# Fitting a Nanobody to a Phenylalanine-Rich Surface

The target was a DUF192 domain-containing protein from Candidatus Pacearchaeota; the chain shown may be one domain of it. The binder was a nanobody, a single antibody domain that recognises its target mainly through three loops, CDR1, CDR2 and CDR3. Residues in both chains are numbered sequentially along the sequences shown.

Target sequence: MVVINHKGKKINIPAKKVSFFSTGLIFRTKNTKNLWFRNLPKGNFSLTSLFVFFPFLVLWLDEKNNVIDTRIAGPFKLSIKTKRIFSSIIEIPLNKRNIKIINFFVGKGNI

Starting nanobody: QVQLVESGGRLVQTGGSLRLSCAASGDVSSILATGWFRQAPGKEREFVAAILWSSGRTYYADSVAGRFTISRDNAKNTVALQMNSLKPEDTAIYYCAAVVGRPDSFRKAYWGQGTQVTVSS

Predicted structure:
Amino acid sequence: MVVINHKGKKINIPAKKVSFFSTGLIFRTKNTKNLWFRNLPKGNFSLTSLFVFFPFLVLWLDEKNNVIDTRIAGPFKLSIKTKRIFSSIIEIPLNKRNIKIINFFVGKGNI
Amino acid sequence: QVQLVESGGRLVQTGGSLRLSCAASGDVSSILATGWFRQAPGKEREFVAAILWSSGRTYYADSVAGRFTISRDNAKNTVALQMNSLKPEDTAIYYCAAVVGRPDSFRKAYWGQGTQVTVSS
């Protein structure tokens, strides 16, 4: 569980804490756990979905766990970026388990 | 840095076979996975096959499953794509790609220059 803040609301995201050494979503099925890459070097460097076979929601977070950018990323993308400076990332597979989370960030317009 | 060099692309008849090779050099100890993508004229680059370096586990696109085999030679840092039962639809530039993991830059992807495969009827 990670508590994040988005537009004044606190949200609990079930996620596995992982390091930058993790292969992440590479070669996983879409039913794998949500991943929280924490304690990344502060910056705006890109990530890749190369060898990821399903779409996923990316949440970029600052050091206080505020959501500063969001994106649906497709499989096999070389570069997935934000212009914002971030400190951690949550990757959330687009699957049935995550439907409420995904709708909160992208589906309803009330966020 | 990682450099990837593909070889083996050529003209081949329908039903034929071809073996592509990808040689990795540079910081090869950081490679997590290597694979093949292809791009036909007027189409987007699409996934073909991949292999995880730690376990040797392989993955294939449905369009090539059963016809193509990816393999790795750990001693030579090379990855090969054996392509059998080739069809004109397999005509494309084939790109080797790798993902590396690093503490100082998170994850990066690298591509080779590509090798042309042409399957004639």
């Amino acid at each position: 569980m990670v508590v994040i803040n988005h537009k004044g609301k606190k949200i609990n995201i079930p996620a596995k804490k992982v390091s930058f050494f993790s292969t992440g979503l590479i070669f996983r099925t879409k039913n794998t756990k949500n991943l929280w890459f924490r304690n990344l070097p502060k910056g705006n460097f890109s990530l890749t979905s190369l060898f990821v076979f399903f779409p996923f929601l990316v949440l970029w977070l600052d050091e206080k766990n505020n959501v500063i950018d969001t994106r649906i990323a497709g499989p096999f993308k070389l570069s997935i970026k934000t212009k914002r400076i971030f400190s951690s990332i949550i990757e959330i597979p687009l699957n049935k388990r995550n439907i409420k989370i995904i709708n909160f960030f992208v589906g309803k317009g009330n966020i | 840095q990682v450099q990837l060099v593909e070889s083996g692309g050529r003209l081949v008849q329908t039903g034929g076979s071809l073996r592509l090779s990808c040689a990795a050099s540079g910081d090869v100890s950081s490679i997590l996975a290597t694979g093949w993508f292809r791009q036909a004229p007027g189409k987007e680059r699409e996934f073909v096959a991949a292999i995880l370096w730690s376990s040797g586990r392989t993955y294939y696109a449905d369009s090539v499953a059963g016809r193509f085999t990816i393999s790795r030679d750990n001693a030579k840092n090379t990855v090969a794509l054996q392509m059998n039962s080739l069809k004109p639809e397999d005509t494309a530039i084939y790109y080797c790609a790798a993902v590396v993991g690093r503490p100082d830059s998170f994850r990066k992807a690298y591509w080779g220059q590509g090798t042309q495969v042409t399957v004639s009827s």

The structures were modelled, and each change in binding was computed from those models rather than measured.

The nanobody sat on a strongly hydrophobic surface, built mostly from target loops rich in phenylalanine. Ala33 of CDR1 and Ala50 of CDR2 both lay against the target's Phe27 and Phe51. Leu52 and Tyr59, also in CDR2, reached Phe27, and Tyr59 touched Phe53 as well. The framework residues Phe37, Phe47 and Trp111 covered target residues that included Leu50, Phe51, Phe53, Phe76 and Leu78.

CDR3 supplied the rest. Val99 and Ala109 met Thr48 and Leu50, Pro103 met Phe20 and Phe21, and Phe106 entered a greasy cluster formed by Phe20, Phe37, Leu40, Phe45, Leu47 and Ile89. Arg107 hydrogen-bonded to the backbone of the target's Thr23 and lay against Phe37. Each trial below began from the best design so far, which at first was this one.

## Trial 1: Ala33→Tyr and Phe106→Leu

This double mutation placed a large aromatic residue in CDR1, where Ala33 touched the target's Phe27 and Phe51. It also replaced Phe106, the CDR3 residue in the greasy cluster, with a smaller aliphatic one.

The double mutant was predicted to bind the target far less avidly than the best design so far, which stayed unchanged. Neither new side chain could be placed reliably in the model, so the contacts do not explain the drop. Leucine is hydrophobic but lacks phenylalanine's aromatic ring, which may have mattered; the trial cannot separate that from the effect of Tyr33.

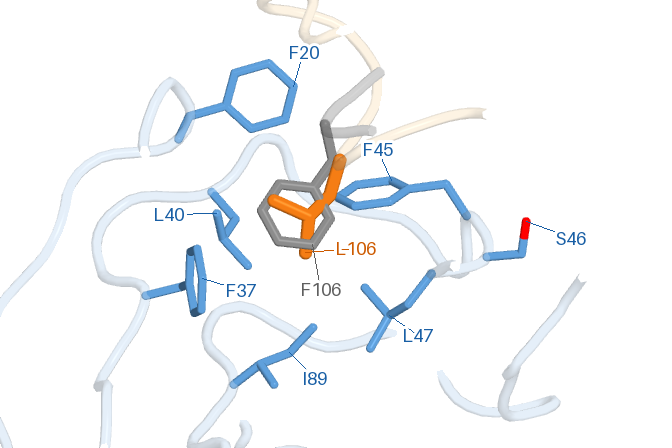
Phe106→Leu, with the old side chain in gray, the new one in orange and target residues including Phe20, Phe37, Leu40 and Ile89 in blue. Dashes in these pictures mark polar contacts in a single prediction; the text counts only contacts that most of the models share.

## Trial 2: Ala97→Ser and Phe106→Arg

Ala97, in CDR3, only grazed the target's Leu50 and Phe51, and serine made it slightly more polar. At position 106, arginine put a positive charge where Phe106 had met the greasy cluster.

With the best design so far as the baseline, this pair was predicted to lower affinity for the target, and it was not carried forward. Neither replacement had a dependable modelled position. A likely reason is that a charged side chain is poorly suited to hydrophobic surroundings, though the part played by Ser97 remains unknown.

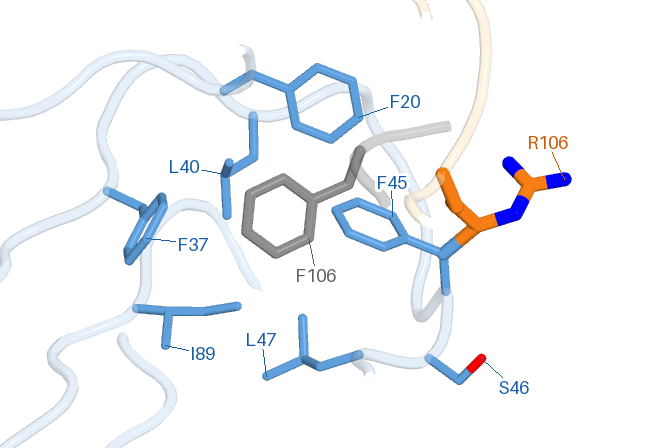
Phe106→Arg, beside the target's Phe20, Phe37, Leu40, Phe45, Leu47 and Ile89.

## Trial 3: Leu32→Gln and Phe106→Ile

Leu32, in CDR1, made slight contact with the target's Thr23. Its replacement, glutamine, is polar. Isoleucine at position 106 kept the hydrophobic character of Phe106 but not its aromatic ring.

Compared with the best design so far, the double mutant was computed to be a worse binder, so the earlier design stood. The model did show new interactions: Gln32 hydrogen-bonded to the backbone of the target's Phe21 and lay against Thr23, while Arg107 reached Ile26 and the backbone of Thr48. Ile106, however, kept Phe37, Leu40, Leu47 and Ile89 but lost Phe20 and Phe45. The smaller side chain probably filled the cluster less completely, although the two mutations were not tested apart.

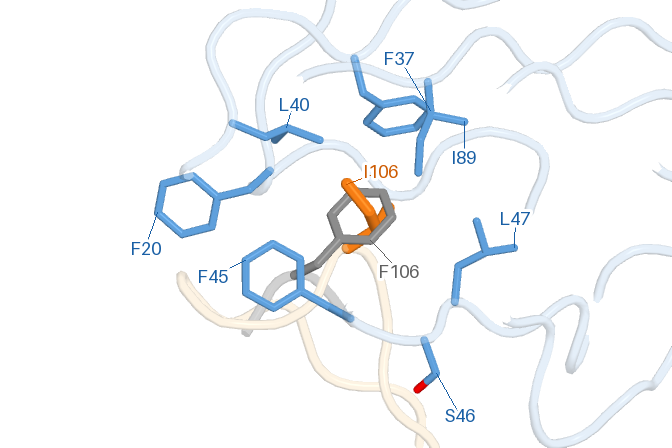
Phe106→Ile, with the target's Phe20, Phe37, Leu40, Phe45, Leu47 and Ile89.

## Trial 4: Leu32→Ser and Ala50→Ser

Here both replacements were small and polar. Leu32 had little contact beyond a light touch on the target's Thr23, whereas Ala50, in CDR2, rested against Phe27 and Phe51.

Introducing the two serines into the binder was predicted to decrease its affinity for the target greatly, and the best design so far was kept. Neither serine was placed with confidence. Swapping nonpolar side chains for polar ones beside phenylalanines may have been costly, but the trial does not show which position was responsible.

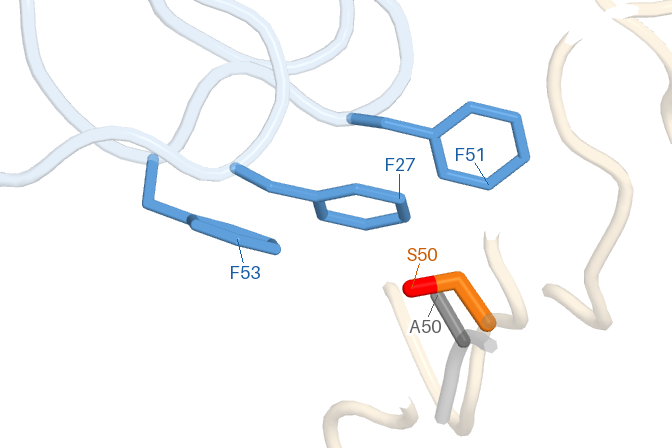
Ala50→Ser, near the target's Phe27, Phe51 and Phe53.

## Trial 5: Thr34→Tyr and Ala50→Met

Thr34, in CDR1, came only marginally within reach of the target's Phe51, and tyrosine enlarged it considerably. Methionine lengthened the side chain at position 50, where Ala50 touched Phe27 and Phe51, while keeping it nonpolar.

The pair seemed to hurt binding, according to the prediction, and the best design so far did not change. Yet Met50 kept both of its phenylalanine contacts and added Phe53, and Arg57 now touched Phe27. Tyr34 still made only slight contact with Phe51. The contacts therefore do not account for the loss; added bulk at one or both positions is a possible cause.

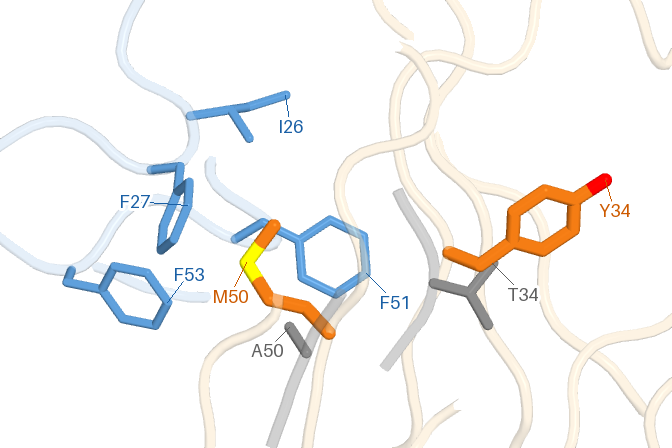
Thr34→Tyr and Ala50→Met, with the target's Ile26, Phe27, Phe51 and Phe53.

## Trial 6: Pro103→Phe

Pro103, in CDR3, lay against the target's Phe20 and Phe21. The mutation put a larger, aromatic side chain in its place.

The mutant was expected to bind the target about as avidly as the best design so far, and it was not adopted. Phe103 kept Phe20, gave up Phe21 and gained Pro41. One hydrophobic contact had been exchanged for another, which is consistent with the level result.

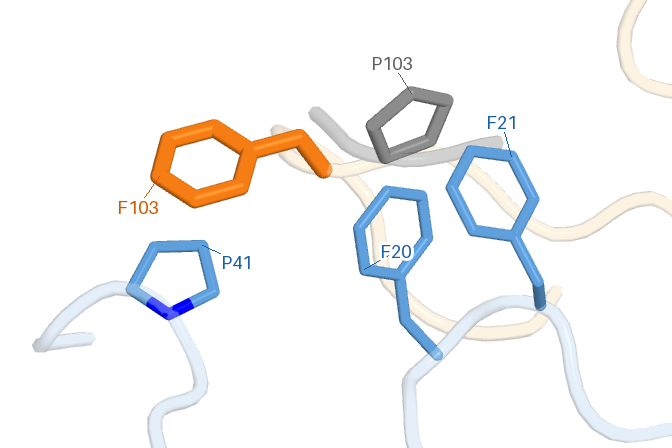
Pro103→Phe, with the target's Phe20, Phe21 and Pro41.

## Trial 7: Ala109→Gly

Ala109, near the end of CDR3, touched the target's Thr48, Leu50 and Leu78. Glycine removed its small side chain.

With the best design so far as the baseline, this mutation was predicted to leave affinity roughly where it was, and the design was not updated. Gly109 kept only faint contact with the same three residues. The alanine methyl group is small, so its contribution here may have been minor.

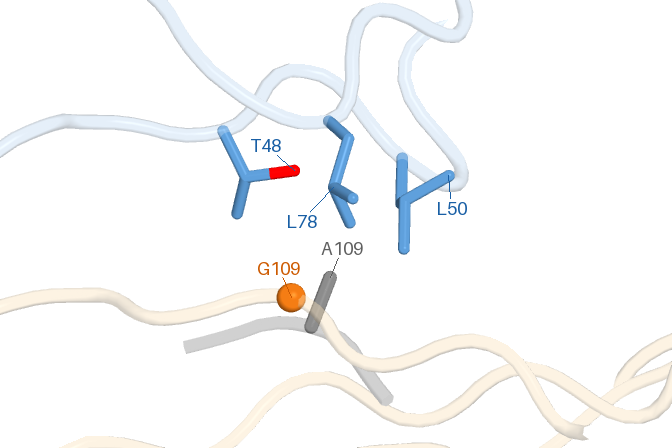
Ala109→Gly, with the target's Thr48, Leu50 and Leu78.

## Trial 8: Gly35→Glu

Gly35, in CDR1, just met the target's Phe51. Glutamate introduced both a sizeable side chain and a negative charge.

Compared with the best design so far, the mutant was computed to be a far worse binder, and the earlier design was retained. The position of Glu35 could not be modelled reliably. A charged group near the target's phenylalanines is a plausible source of the problem, as is the added size.

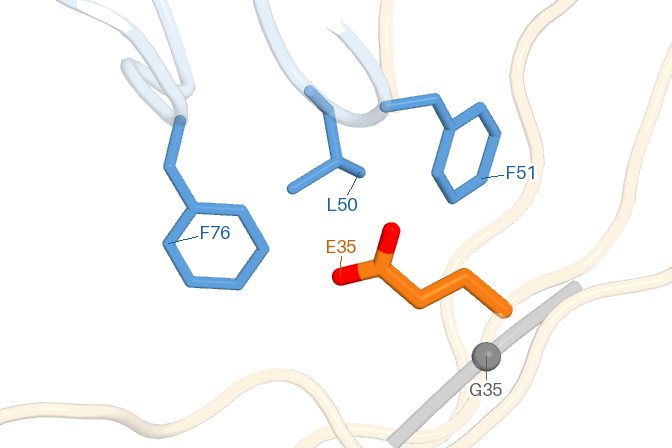
Gly35→Glu, near the target's Leu50, Phe51 and Phe76.

## Trial 9: Ala50→Ser and Phe106→Tyr

Serine again replaced Ala50, the CDR2 residue against the target's Phe27 and Phe51. Tyrosine replaced Phe106 in the greasy cluster, keeping the aromatic ring but adding a hydroxyl group.

Introducing this pair into the binder was predicted to decrease its affinity for the target severely, so the best design so far remained in place. Neither new residue had a trustworthy pose. Both mutations added polarity at hydrophobic contacts, a reasonable but unproven explanation, and their effects cannot be divided.

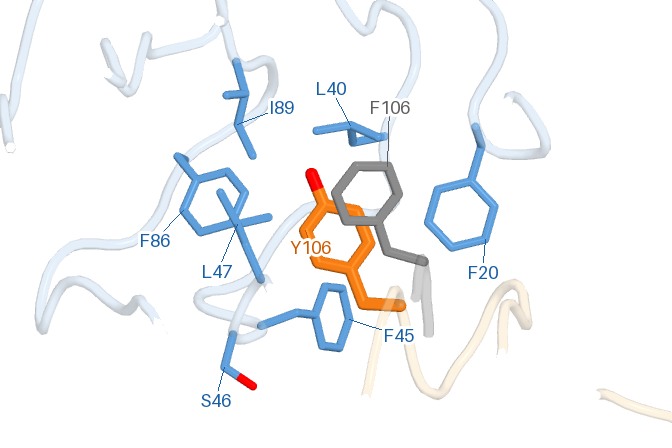
Phe106→Tyr, with target residues including Phe20, Leu40, Phe45, Leu47 and Ile89.

## Trial 10: Gly101→Ala and Arg107→Gln

Gly101, in CDR3, had no lasting contact with the target, and alanine gave it a small nonpolar side chain. Arg107 hydrogen-bonded to the backbone of the target's Thr23 and touched Phe37; glutamine is also able to hydrogen-bond but carries no charge.

The pair seemed to help binding, by the model's prediction, and the double mutant became the best design so far. Ala101 now lay against Phe20 and Phe21, Gln107 hydrogen-bonded to the backbone of Phe20 and Ser22, and Ser105 touched Phe45. The added nonpolar contact and the uncharged hydrogen-bonding side chain both suit this surface, but their shares of the gain are unknown.

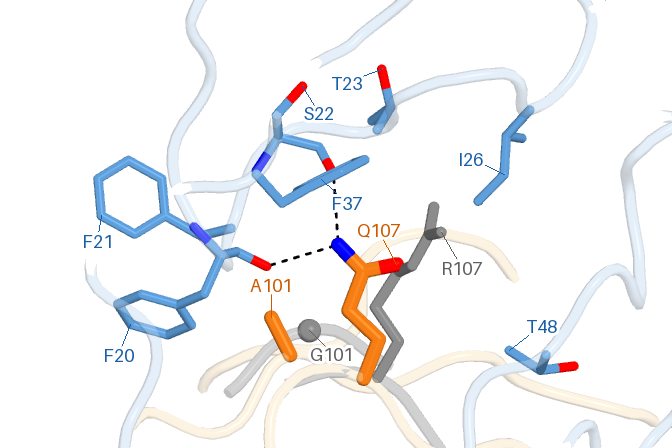
Gly101→Ala and Arg107→Gln, with target residues including Phe20, Phe21, Ser22 and Thr23.

## Trial 11: Tyr59→Asn

In the new best design, Tyr59 of CDR2 touched the target's Phe27. Asparagine was smaller, polar and no longer aromatic.

The mutant was predicted to bind the target more avidly than the best design so far, and Asn59 was carried forward. It touched both Phe27 and Phe53, while Arg57 now met Phe27 and Val99 met Ile26. The smaller residue may have left more room for its neighbours, a reminder that a large aromatic side chain is not always the best partner for phenylalanine.

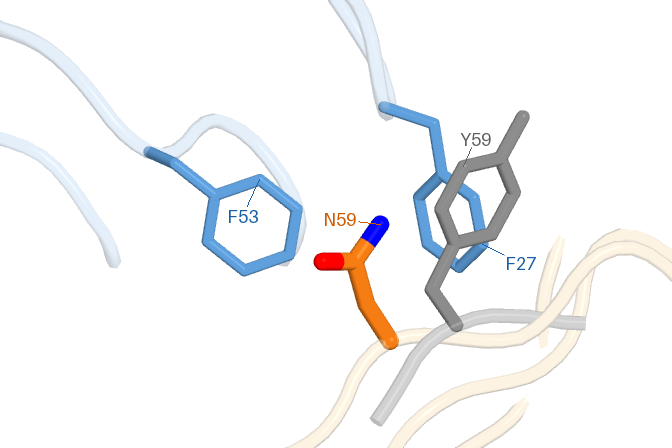
Tyr59→Asn, with the target's Phe27 and Phe53.

## Trial 12: Asp104→Phe

Asp104, in CDR3, made only passing contact with the target's Pro41 and Phe45. Phenylalanine exchanged its negative charge for a bulky aromatic ring.

With the best design so far as the baseline, this mutation was predicted to lower affinity for the target, and Asp104 was kept. Phe104 did settle against Pro41, and Arg57 and Gln107 formed hydrogen bonds to the backbone of Phe27 and Thr23 respectively. In exchange, Ala97 lost Leu50, Ala101 lost Phe21 and Pro103 lost Phe20. The bulky ring may have cost more in neighbouring contacts than it gained for itself.

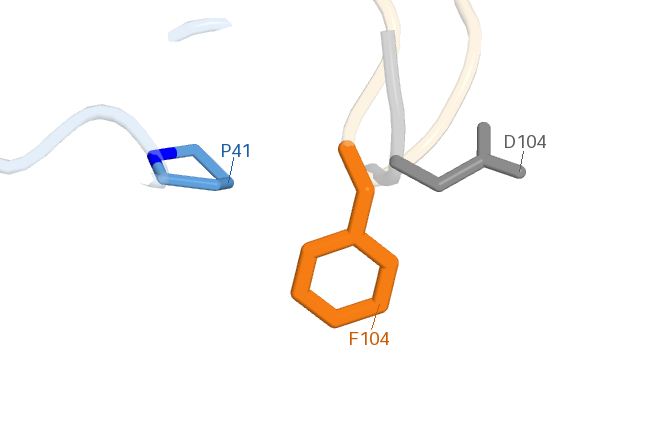
Asp104→Phe, with the target's Pro41.

## Trial 13: Gly35→Ser

Position 35 was mutated again, this time to a small polar residue. Gly35 still did no more than skim the target's Phe51.

Compared with the best design so far, the mutant was computed to be a far worse binder, and glycine stayed. Ser35 had no reliable modelled position. Since serine is uncharged and much smaller than glutamate, charge alone cannot explain both results; the site may simply tolerate no side chain well.

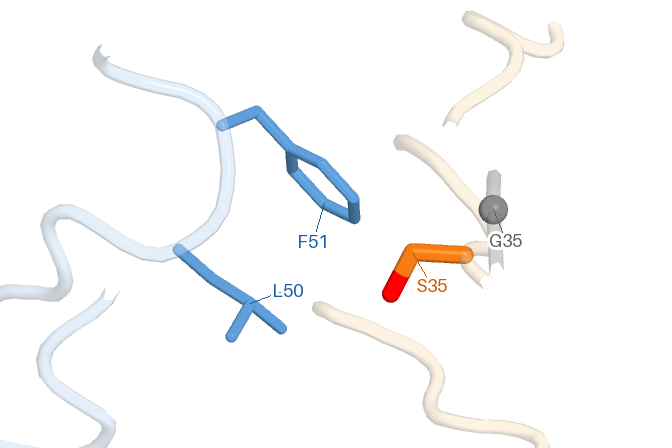
Gly35→Ser, near the target's Leu50 and Phe51.

## Trial 14: Leu52→Tyr and Arg57→Leu

Both CDR2 residues touched the target's Phe27. The first mutation replaced an aliphatic side chain with a larger aromatic one, and the second replaced a charged side chain with a nonpolar one.

Introducing the pair into the binder was predicted to decrease its affinity for the target drastically, leaving the best design so far unaltered. Neither residue could be positioned with confidence, so the contacts offer no explanation. The greater bulk of Tyr52 is one possibility, but this trial does not isolate it.

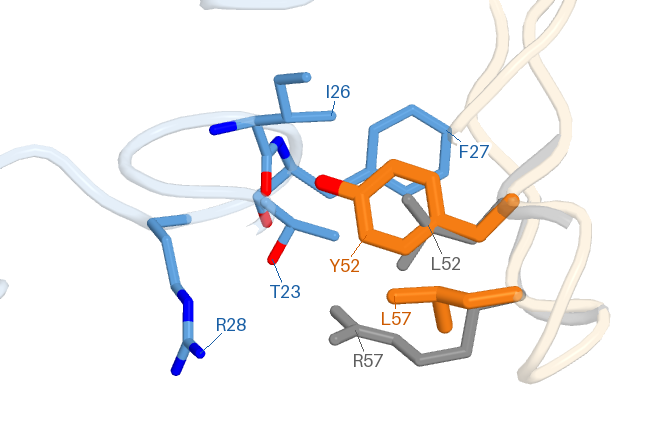
Leu52→Tyr and Arg57→Leu laid onto the earlier design's pose, with the target's Thr23, Ile26, Phe27 and Arg28.

## Trial 15: Ala97→Leu and Ala101→Ser

Ala97 now lay against the target's Leu50, and leucine enlarged it. Ala101, introduced earlier, touched Phe20 and Phe21, and serine made it polar.

The pair seemed to hurt binding badly, according to the prediction, and was not carried forward. Leu97 touched both Leu50 and Phe51, but Ser101 retained only a trace of contact with Phe21. Arg57 gained a hydrogen bond to the backbone of Phe27 and Phe106 gained Phe45, while Val99 lost Ile26 and Thr48 and Ser105 lost Phe45. The larger Leu97 may have disturbed its neighbours, though Ser101 could equally have contributed.

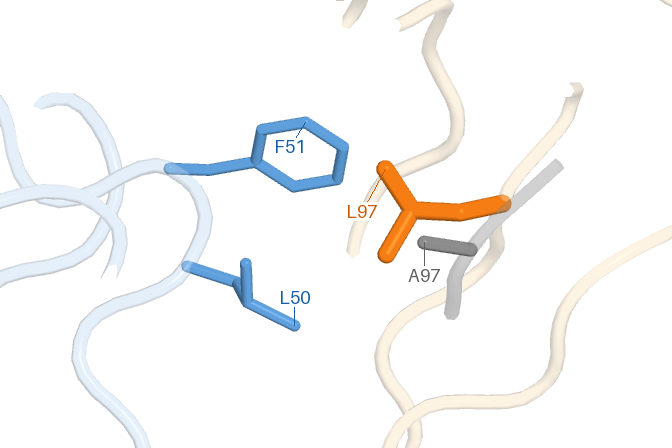
Ala97→Leu, with the target's Leu50 and Phe51.

## Trial 16: Asp104→Glu and Ala109→Gly

Glutamate kept the negative charge of Asp104, which grazed the target's Pro41 and Phe45, on a longer side chain. Glycine again replaced Ala109, which in this design touched Thr48 and Leu78.

The double mutant was predicted to bind the target more avidly than the best design so far, and it took that place. The contacts do not explain why. Glu104 touched the target as lightly as Asp104 had, Gly109 made only faint contact, and Ala97 exchanged Leu50 for Phe51. Leu32 also lost Thr23, and Val99 lost Ile26. Gly109 had been neutral by itself in the starting design, which hints at a role for Glu104 without proving one.

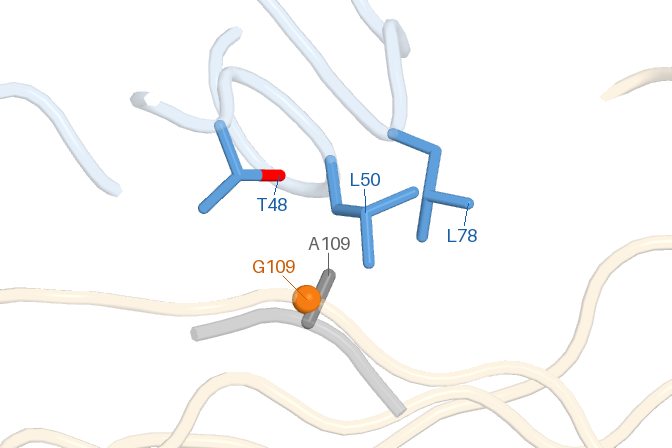
Ala109→Gly, with the target's Thr48, Leu50 and Leu78.

## Trial 17: Arg57→Gly

Arg57, in CDR2, touched the target's Phe27. Glycine removed the whole side chain along with its positive charge.

With the best design so far as the baseline, this mutation was predicted to keep affinity about level, and Arg57 was retained. Gly57 had only marginal contact with Phe27. Other CDR2 residues also met that phenylalanine, which may be why the arginine was dispensable.

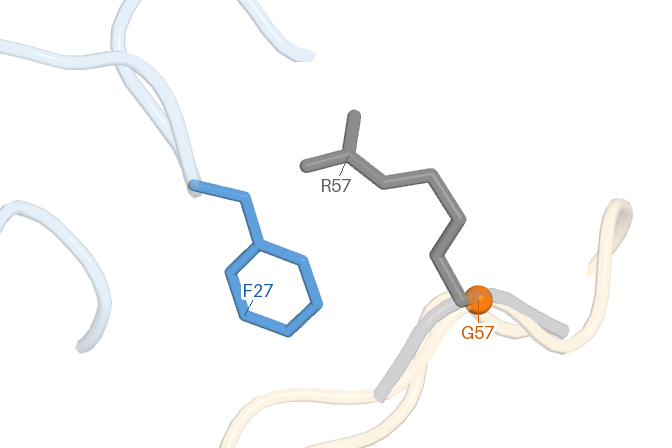
Arg57→Gly, with the target's Phe27.

## Trial 18: Arg57→Gly and Pro103→Phe

This trial combined two mutations already seen singly. Arg57 touched the target's Phe27, and Pro103 touched Phe20.

Compared with the best design so far, the double mutant was computed to be a worse binder, and it was set aside. Gly57 again only brushed Phe27, while Phe103 lay against Phe20 and Pro41. Since Arg57→Gly had been neutral in this same design, suspicion falls on Phe103 or on the combination. Phe103 had been neutral in the starting design, so its effect may depend on the surrounding sequence.

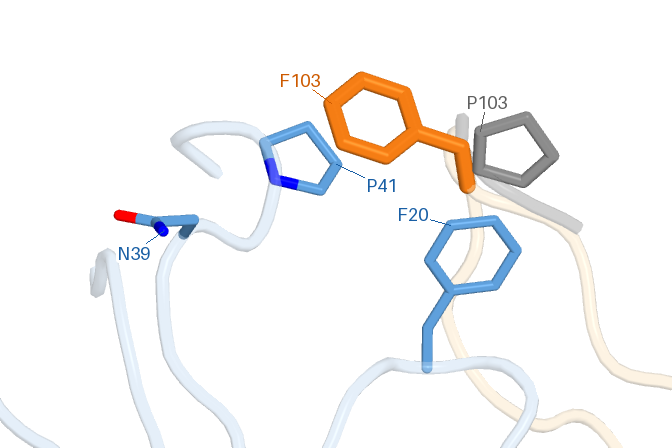
Pro103→Phe, with the target's Phe20, Asn39 and Pro41.

## The final design

The best design overall was the one reached in Trial 16. It differed from the starting nanobody by Tyr59→Asn, Gly101→Ala, Asp104→Glu, Arg107→Gln and Ala109→Gly, and was predicted to bind the target far more strongly.

Final nanobody: QVQLVESGGRLVQTGGSLRLSCAASGDVSSILATGWFRQAPGKEREFVAAILWSSGRTNYADSVAGRFTISRDNAKNTVALQMNSLKPEDTAIYYCAAVVARPESFQKGYWGQGTQVTVSS

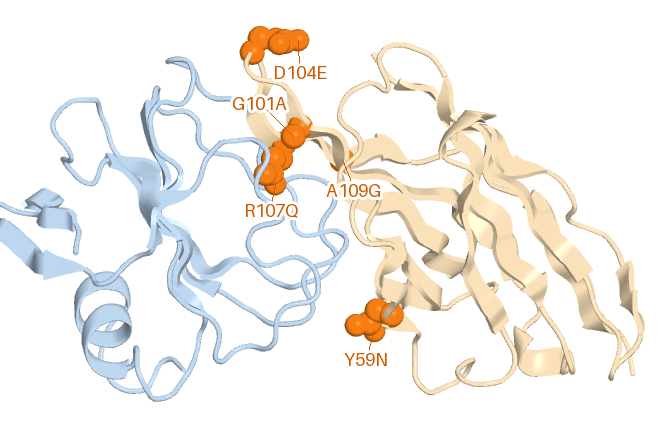
The whole final complex, with the target in pale blue, the binder in pale orange and the side chains that differ from the start as orange spheres.

## What this target wants from a binder

The predictions favor a largely hydrophobic binding face with a few well-placed polar groups. Phe106 of the binder was the clearest anchor, resting among the target's Phe20, Phe37, Leu40, Leu47 and Ile89. Leucine, isoleucine, tyrosine and arginine were all predicted to be worse there, though always alongside a second mutation. An unmodified phenylalanine is the safest choice. The framework residues Phe37, Phe47 and Trp111 supported this greasy face throughout but were never varied.

Around the target's Phe27 and Phe51, compact residues were favored. Gly35 should remain glycine, since both single replacements were predicted to be severely harmful. Ala50 is best left alone, as serine and methionine both appeared only in weakened pairs. Asn59 was favored over tyrosine in a direct test, whereas the side chain of Arg57 appeared dispensable.

In CDR3, a small nonpolar residue at position 101 and an uncharged hydrogen-bonding one at position 107 were favored together, so neither can claim the gain alone. Position 104 did poorly with a bulky aromatic residue, while glutamate was accepted in an improved pair. Position 109 tolerated glycine. What the predictions advise against is charge or added polarity within the greasy cluster, and extra bulk where the fit already appears close.